Designing an antibody Fv against a YARHG domain-containing protein

This site poses a mixed chemical problem: its loops expose aromatic and aliphatic side chains, while a nearby helix and the chain's tail present polar groups. A binder must cover the oily surface without stranding polar atoms away from water. The target is a YARHG domain-containing protein from Candidatus Accumulibacter, possibly just one domain of it.

Target sequence: MPRPSFFFLASSALIPCVAAPAAPPAGSFGFDWLRPSSARCSVISETALKDFRSCEYHADGTFGLRDPAFACRRNEKSEYLVYESKAACVRNLETMKANAP

Starting antibody Fv: VH: EVQLQQSGPDLVKPGASVKISCKTSGYTFMFASMHWVKQSHGKSLEWIGGIFPRSGETSYNQKFKDKATMTVDKSSSTGYMELRSLTSEDSAVYYCTRQIFVEGIPGGFGYWGQGTLVTVSS VL: DIQMTQTTSSLSASLGDRVTITCSASQGISNYLNWYQQKPDGTVKLLIYYASSLQSGVPSRFSGSGSGTDYSLTISNLEPEDIATYYCQQVNSRPFTFGGGTKLEIK

Computed backbone of the complex, before any changes:
């Protein structure tokens, strides 16, 4: 006796949540926002990525800055804001520097 | 609502020190520079210096470099300014103030404490 | 240091008047010029930043203008609450410096 088994598609999230990126790609652009008066935009190398203890992605910006960025902690005194473009990095650095003490 | 609440007035002797507090609420303490300003009676405003709370980075007016020390306590969202070796010339109202965050330009000092009167009596 | 000069230290005007307060810098400051209002009780308020940008919550009767070394604050319709001392400030170069102030009284 054939019985069709209809499984309800139990998608509690009908679309799987897209995982936040774990880290920025090498070749991204960043500055150390914990030293705003002396910070400069630099290319984030593969070696630099390995020195970050953790990164958190902020799609809507962070720390009063509006562009999407990774916040990447190196240590207690160093944290980078990392942007996908040089233009975004420079724009956000200029805003941070203009508001430095 | 952004608020900067300063400690009450101080009457102090010459040669002593005083530490003025500035407790903040209604904005993210870490992301805006805090500045200190002196106003002697009947005179203009003088910029003492500024501090970036997240890093503790400071910039001082050279006139006040040997007089004032600015610090922050991140856990209580409070800035401090200590004035040392007080003389009658240090009698003034002292303000803490916060720079507004503006894209690409230095913002003005958008929010001010109520001021702290320091009187150095002989 | 950049010296900021407000040549008028005191000004008297009638309600409804248009009042202009001037400020000059000893060198160019690239519009990095702020205006403040200090009420008689000591309360300080930012009015204008970047020479002409109106701070949030400030009435539109206040406006700023100027460039280079010469800047102005205008009150287009003087109201009783405008009794105060007005200060300019440059933020082009450290140390940041203020003008001497212009005390506005209403007749």
């Amino acid at each position: 006796m054939p019985r069709p088994s209809f499984f309800f598609l139990a998608s509690s999230a009908l679309i799987p949540c897209v995982a936040a990126p774990a880290a920025p790609p090498a070749g991204s652009f960043g500055f150390d926002w914990l030293r705003p008066s002396s910070a400069r935009c630099s290319v984030i190398s593969e070696t630099a990525l390995k020195d970050f203890r953790s990164c958190e992605y902020h799609a809507d910006g962070t720390f009063g800055l509006r562009d999407p960025a990774f916040a990447c902690r190196r240590n207690e005194k160093s944290e980078y804001l990392v942007y996908e473009s040089k233009a975004a990095c420079v724009r956000n650095l200029e805003t941070m520097k203009a508001n430095a003490p | 609502e952004v608020q900067l609440q300063q400690s009450g007035p101080d009457l102090v002797k010459p040669g002593a020190s005083v530490k003025i507090s500035c407790k903040t609420s209604g904005y993210t303490f870490m992301f805006a520079s805090m500045h200190w300003v002196k106003q002697s009676h009947g005179k203009s405003l003088e910029w003492i210096g500024g501090i970036f709370p997240r890093s503790g980075e400071t910039s001082y007016n050279q006139k006040f470099k040997d007089k004032a020390t600015m610090t922050v306590d991140k856990s209580s969202s409070t800035g401090y300014m200590e004035l040392r070796s007080l003389t009658s010339e240090d009698s003034a109202v002292y303000y803490c103030t916060r720079q507004i965050f503006v894209e690409g330009i230095p913002g003005g000092f958008g929010y001010w404490g109520q001021g702290t009167l320091v009187t150095v009596s002989s | 240091d950049i010296q900021m000069t407000q040549t008028t230290s005191s000004l008297s005007a009638s309600l409804g008047d248009r009042v202009t307060i001037t400020c000059s810098a000893s060198q160019g400051i690239s519009n990095y010029l702020n205006w403040y209002q200090q009420k008689p009780d000591g309360t300080v308020k930012l009015l204008i930043y970047y020479a002409s940008s109106l701070q949030s919550g400030v009435p539109s009767r206040f406006s700023g203008s100027g460039s280079g070394t010469d800047y102005s604050l205008t009150i287009s319709n003087l109201e009783p609450e405008d009794i105060a001392t007005y200060y300019c400030q440059q933020v082009n170069s450290r140390p940041f410096t203020f003008g001497g102030g212009t005390k506005l009284e209403i007749k």

All structures and binding outcomes here are computed, and none is a laboratory measurement. Binder residues carry H: for the heavy chain or L: for the light chain, and target residues have no prefix. Numbering runs sequentially along each chain and follows no antibody scheme. Each variant is built on and compared with the template, the best design so far.

How would binding shift if the binder took on G to S at position H:107? It would probably not shift. The glycine only grazes N99, whereas the serine hydrogen bonds to it. However, the backbone of H:V102 loses its own bond to N99, so the gain and loss may cancel. The starting design remains the template.

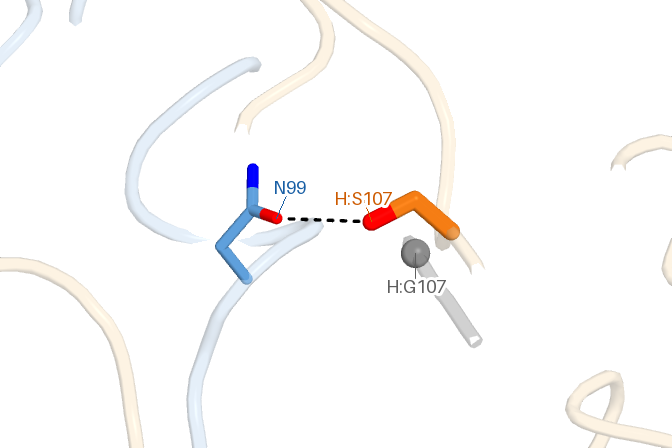
G to S at position H:107 beside N99, with the old residue gray, the new one orange and the target blue. Dashes in these pictures mark polar contacts in a single prediction; only those that persist from model to model count as bonds in the text.

Can I order Q to K at position H:99 without worrying about losing binding? Yes, binding is predicted to improve. The glutamine rests against N99, while the lysine only brushes A98, N99 and A100. Elsewhere, H:H35 gains contact with P101 and H:P106 loosens from A98. These contacts do not clearly explain the gain, though a positive charge may suit the carbonyls near the target's C-terminus. The mutation is carried forward.

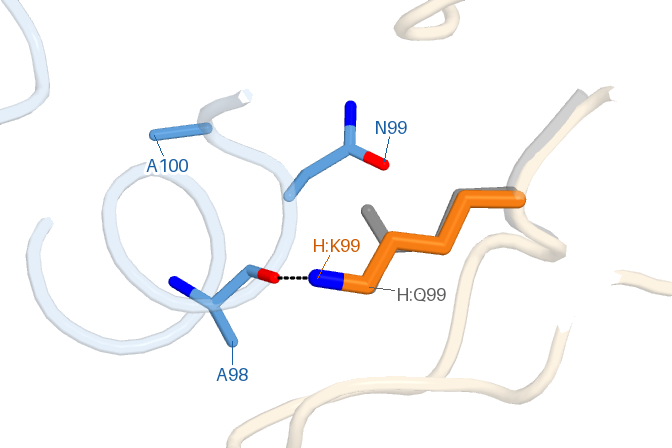
Q to K at position H:99, with A98, N99 and A100.

Does P to L at position H:53 make the association less stable? No, the modelled association becomes more stable. Neither residue makes steady contact with the target from this spot in CDR-H2. Yet in neighboring CDR-H1, H:F29 gains N99 and H:M30 gains W33 and T62. Meanwhile H:F31 leaves F63, H:F52 leaves W33 and H:R54 leaves L34. The benefit appears indirect: replacing a rigid proline may let both loops settle differently. This variant becomes the template.

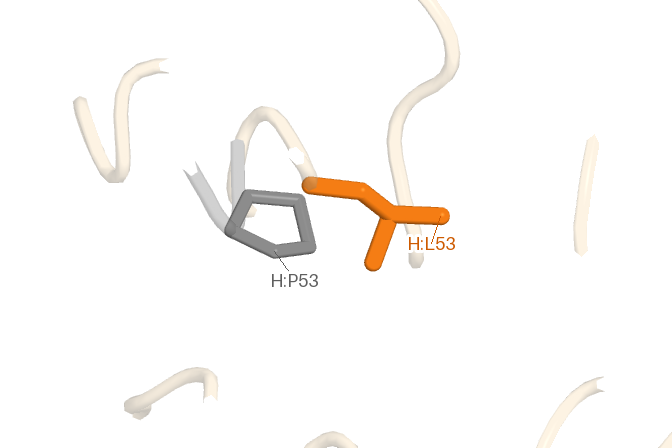
P to L at position H:53, with no target residue near enough to draw.

Could F to D at position H:29, together with F to L at position H:52, boost binding? No, the pair is expected to reduce it. H:F29 lies against L65, T95 and N99, whereas the aspartate finds no steady partner. The leucine at H:52 keeps P36 and P101 and adds W33, but gives up M96, N99 and A100. Losing either ring could cost nonpolar contact, and this variant cannot divide the blame. Neither mutation is kept.

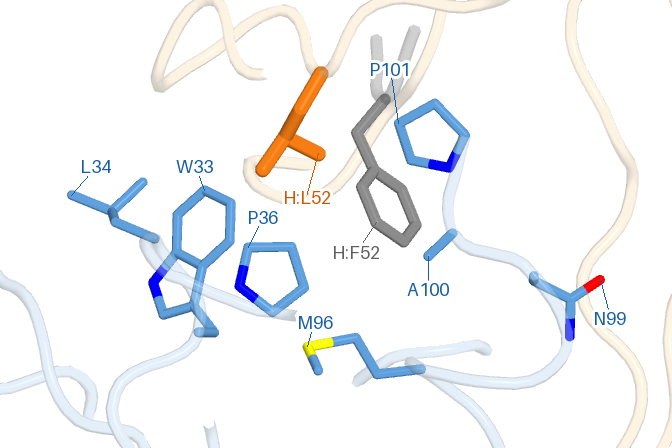
F to L at position H:52, with W33, L34, P36, M96 and N99 through P101.

Would P to F at position H:106 make the binder better? Probably not; the prediction is worse. This CDR-H3 proline skims A98, and the much larger phenylalanine still only skims A98 and A100. H:K99 gains packing and a hydrogen bond with N99, so the contacts do not explain the decline. The ring may be left poorly buried. The template is unchanged.

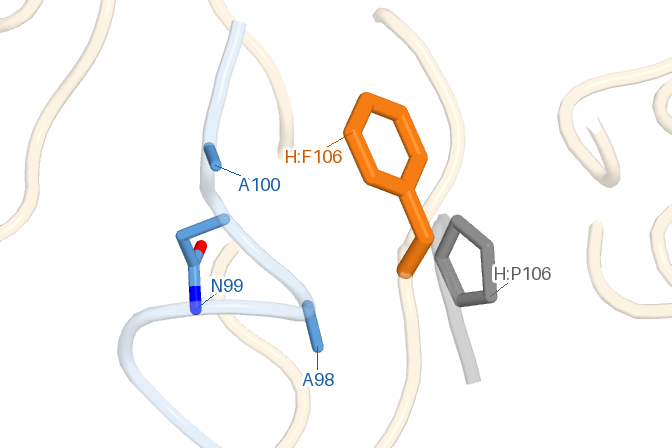
P to F at position H:106, with A98, N99 and A100.

In which direction, if any, does binding move with M to D at position H:30? Downward: computed binding deteriorates. The methionine nestles among W33, T62, F63, L65 and L81, and its backbone hydrogen bonds to that of F63. The aspartate retains only packing against F63. A short, charged side chain seems a poor substitute for a flexible, oily one in this largely hydrophobic patch. The methionine stays.

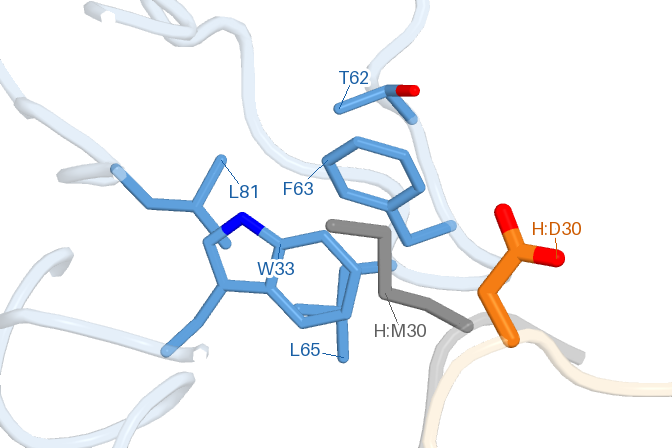
M to D at position H:30, with W33, T62, F63, L65 and L81.

How would binding respond to Y to V at position H:27? It would likely weaken, according to the prediction. This CDR-H1 tyrosine lies against F63 and G64 and hydrogen bonds to their backbone. Valine makes no lasting contact, presumably because it lacks both the reach and the hydroxyl. H:F52 also slips from N99 and A100, suggesting that the disturbance spreads. The tyrosine is retained.

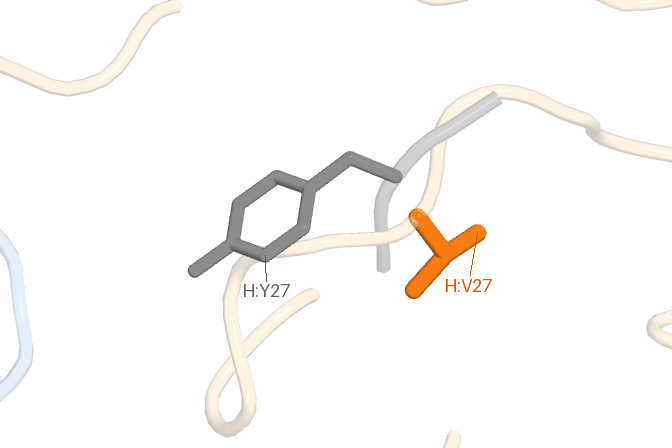
Y to V at position H:27, with the old binder overlaid on the new pose and no target residue close enough to draw.

Can I order Y to A at position H:27 plus F to L at position H:52 without risking binding? No, predicted binding drops. Alanine loses the tyrosine's hold on F63 and G64, while leucine keeps only P36 and P101 among the phenylalanine's partners. H:F29 also parts from N99, and H:M30 from T62. Both smaller side chains plausibly leave surface uncovered, although their separate costs are unknown. The template stands.

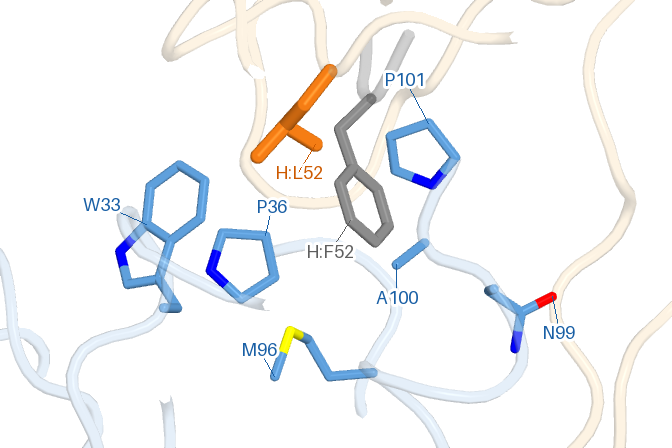
F to L at position H:52, with W33, P36, M96 and N99 through P101.

Does Y to F at position H:27, combined with F to M at position H:52, make the association less stable? Yes, it is modelled as less stable. Phenylalanine preserves the ring at H:27 but has no steady contact, hinting that the hydroxyl helps anchor the tyrosine to F63 and G64. The methionine, however, also loses M96, N99 and A100, so the outcome cannot be pinned on the hydroxyl. Both mutations are set aside.

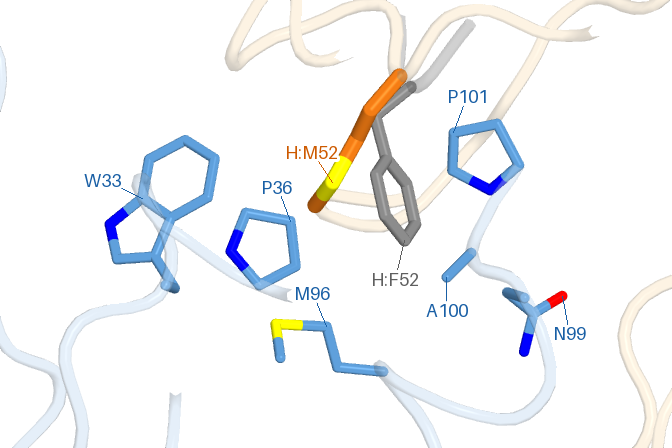
F to M at position H:52 in the paired variant, with W33, P36, M96 and N99 through P101.

Could F to M at position H:52 boost binding by itself? No, it is predicted to reduce binding. The phenylalanine spans P36, M96, N99, A100 and P101, whereas methionine touches W33, P36 and P101. H:S55 also loses P36. This mutation is therefore unfavorable even alone. A broad, flat ring seems to bridge the P36 loop and the target's tail better than methionine or leucine does. H:F52 stays.

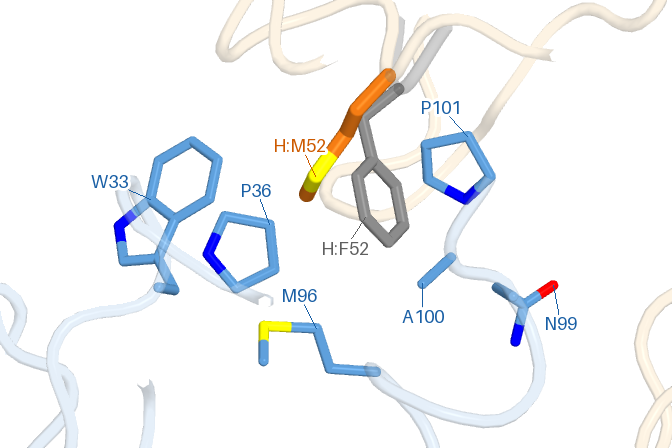
F to M at position H:52 alone, with W33, P36, M96 and N99 through P101.

Would G to V at position H:50 improve the binder? Probably not; it is predicted to be far worse. The glycine, in CDR-H2, sits just within reach of P101. With valine, the binder cannot be placed reliably on the target, so there are no new contacts to interpret. A branched side chain may crowd the space for the target's tail or disturb the binder's own packing. The glycine remains.

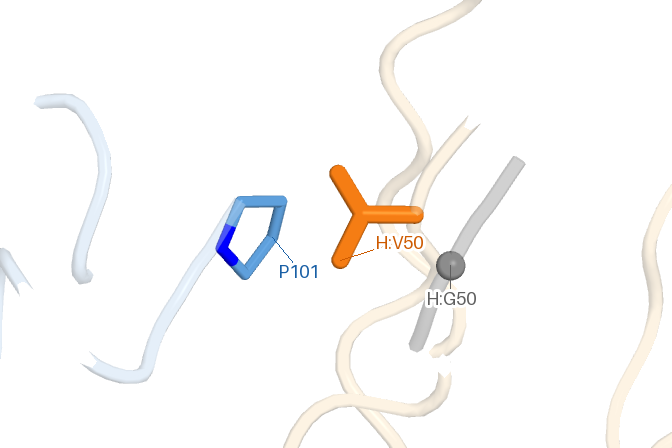
G to V at position H:50, with P101.

Which way, if at all, does S to G at position H:55 move binding? Downward: modelled binding declines. The serine fits against L34 and P36, and glycine keeps neither contact. Nearby, H:F52 trades N99 and A100 for W33 and L34, while L:R94 stops packing against P101. Even a small side chain may thus help to position CDR-H2. The mutation is not adopted.

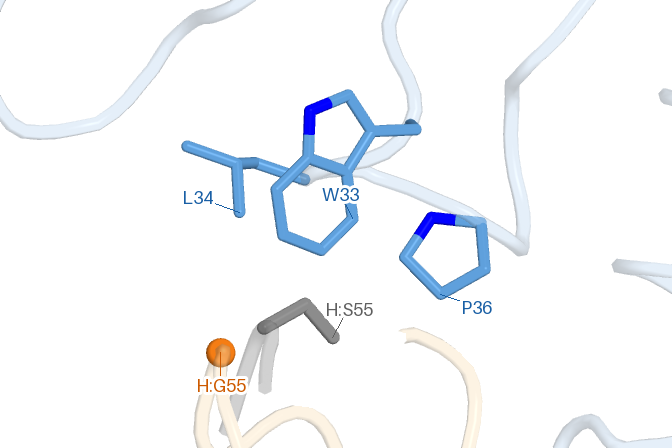
S to G at position H:55, with W33, L34 and P36.

How would binding shift with H to V at position H:35 and P to S at position H:106? It is expected to strengthen. Valine contacts P101 as the histidine does, and serine grazes A98 as the proline does. L:R94 loses its packing against P101, so the contacts offer no clear reason for the gain. A nonpolar neighbor may suit P101, or serine may relax CDR-H3, but neither mutation can be credited alone. Both enter the template.

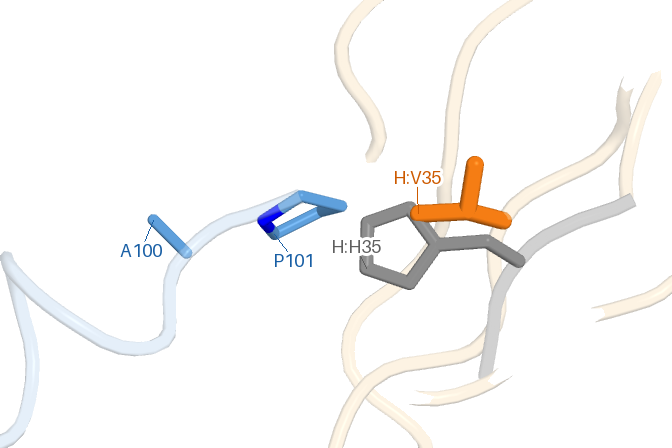
H to V at position H:35, with A100 and P101.

Can I order S to R at position H:55 and expect to keep binding? No, predicted binding falls sharply. The serine touches L34 and P36, but arginine holds only L34. Losses extend across the interface: H:F29 leaves L65, H:V35 leaves P101 and H:F52 leaves M96. A new backbone hydrogen bond from H:G104 to T95 apparently fails to compensate. Together with the glycine result, this suggests that the position needs a side chain, but a compact one. The serine stays.

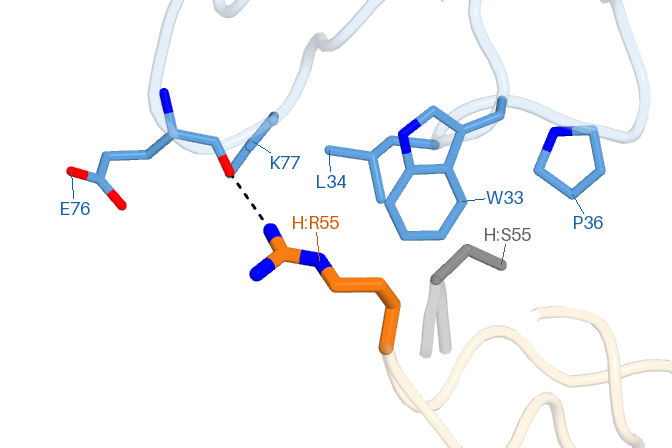
S to R at position H:55, with W33, L34, P36, E76 and K77.

Does G to V at position H:50, with G to D at position H:104, destabilize the association? Yes, the computed association is far less stable. In the template these glycines lightly touch P101 and T95, respectively, while the variant yields no trustworthy bound arrangement. Valine at H:50 is severely unfavorable by itself on the earlier template, so it may suffice here, and little can be concluded about the aspartate. Neither is carried forward.

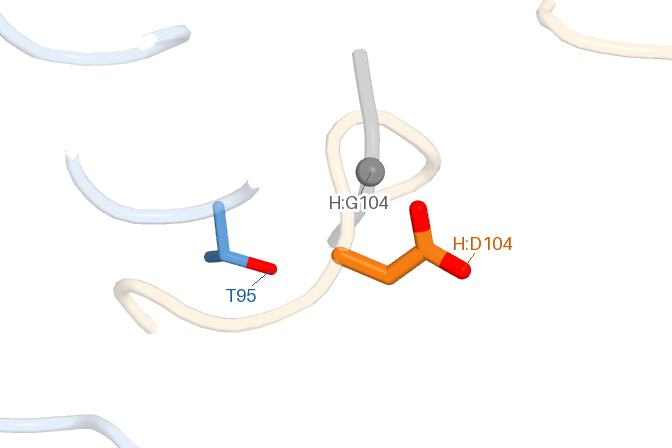
G to D at position H:104, with T95.

Could V to L at position H:35 tighten the binder's grip? No, predicted binding stays about level. Both side chains rest against P101. With leucine, H:S59 hydrogen bonds to the backbone of P101 and L:F96 also contacts that residue, but H:F31 loses W33. These shifts may balance, and the position seems to accept either aliphatic residue. The template keeps valine.

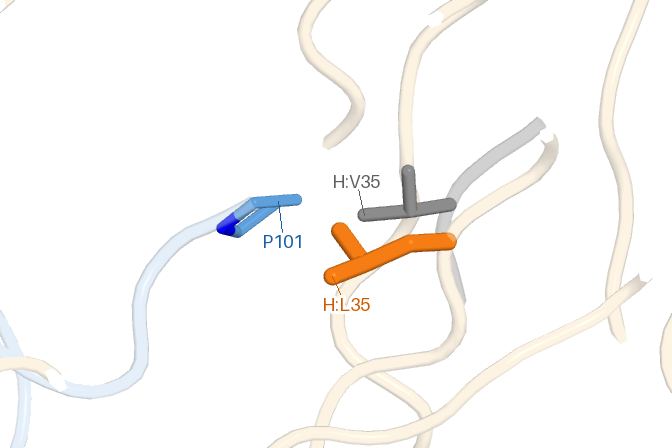
V to L at position H:35, with P101.

Would K to F at position H:99 make the binder better? Probably not; the prediction is much worse. In the current template, the lysine hydrogen bonds to the backbone of A98 and A100. Phenylalanine lies against N99 instead, and H:V35 loses P101. The ring cannot donate those bonds and may leave carbonyls unsatisfied. That reading also fits lysine's advantage over glutamine, a shorter, uncharged donor. The lysine is retained.

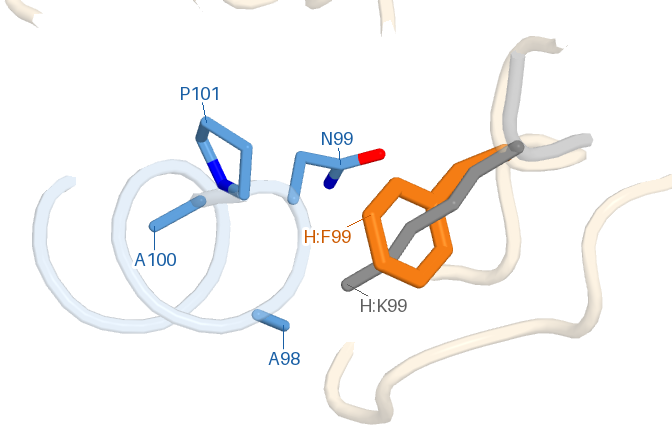
K to F at position H:99, with A98 through P101.

The best design overall carries H to V at position H:35, P to L at position H:53, Q to K at position H:99 and P to S at position H:106. It is predicted to bind far better than the starting design, with moderate confidence in the modelled interface.

Final sequence: VH: EVQLQQSGPDLVKPGASVKISCKTSGYTFMFASMVWVKQSHGKSLEWIGGIFLRSGETSYNQKFKDKATMTVDKSSSTGYMELRSLTSEDSAVYYCTRKIFVEGISGGFGYWGQGTLVTVSS VL: DIQMTQTTSSLSASLGDRVTITCSASQGISNYLNWYQQKPDGTVKLLIYYASSLQSGVPSRFSGSGSGTDYSLTISNLEPEDIATYYCQQVNSRPFTFGGGTKLEIK

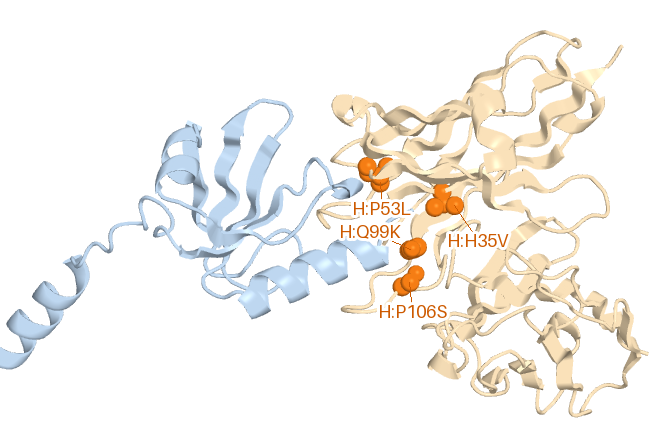
The whole final complex, with the target pale blue, the binder pale orange and the side chains that differ from the start as orange spheres.

The predictions favor a binder that covers the target's hydrophobic patch with large nonpolar side chains. H:F29, H:M30 and H:F31 together engage W33, F63, L65, L81 and M96, helped by H:F101 at L65 and T95. An aromatic ring at H:52 links P36 to the tail. Tyrosine is preferred to valine at H:27, although it is not among the final model's steady contacts.

Along the tail, the predictions favor hydrogen bond donors facing the backbone: H:K99 meets A98 and A100, while the unvaried H:S33 and L:R94 serve N99 through P101. H:E57 adds hydrogen bonding to S37. Around these contacts, the favored residues are leucine at H:53, serine at H:55, glycine at H:50, and valine or leucine at H:35 alongside serine at H:106. The predictions discourage aspartate at H:30, loss of the ring at H:52, glycine at H:55 and phenylalanine at H:106. They weigh most heavily against valine at H:50, arginine at H:55 and phenylalanine at H:99.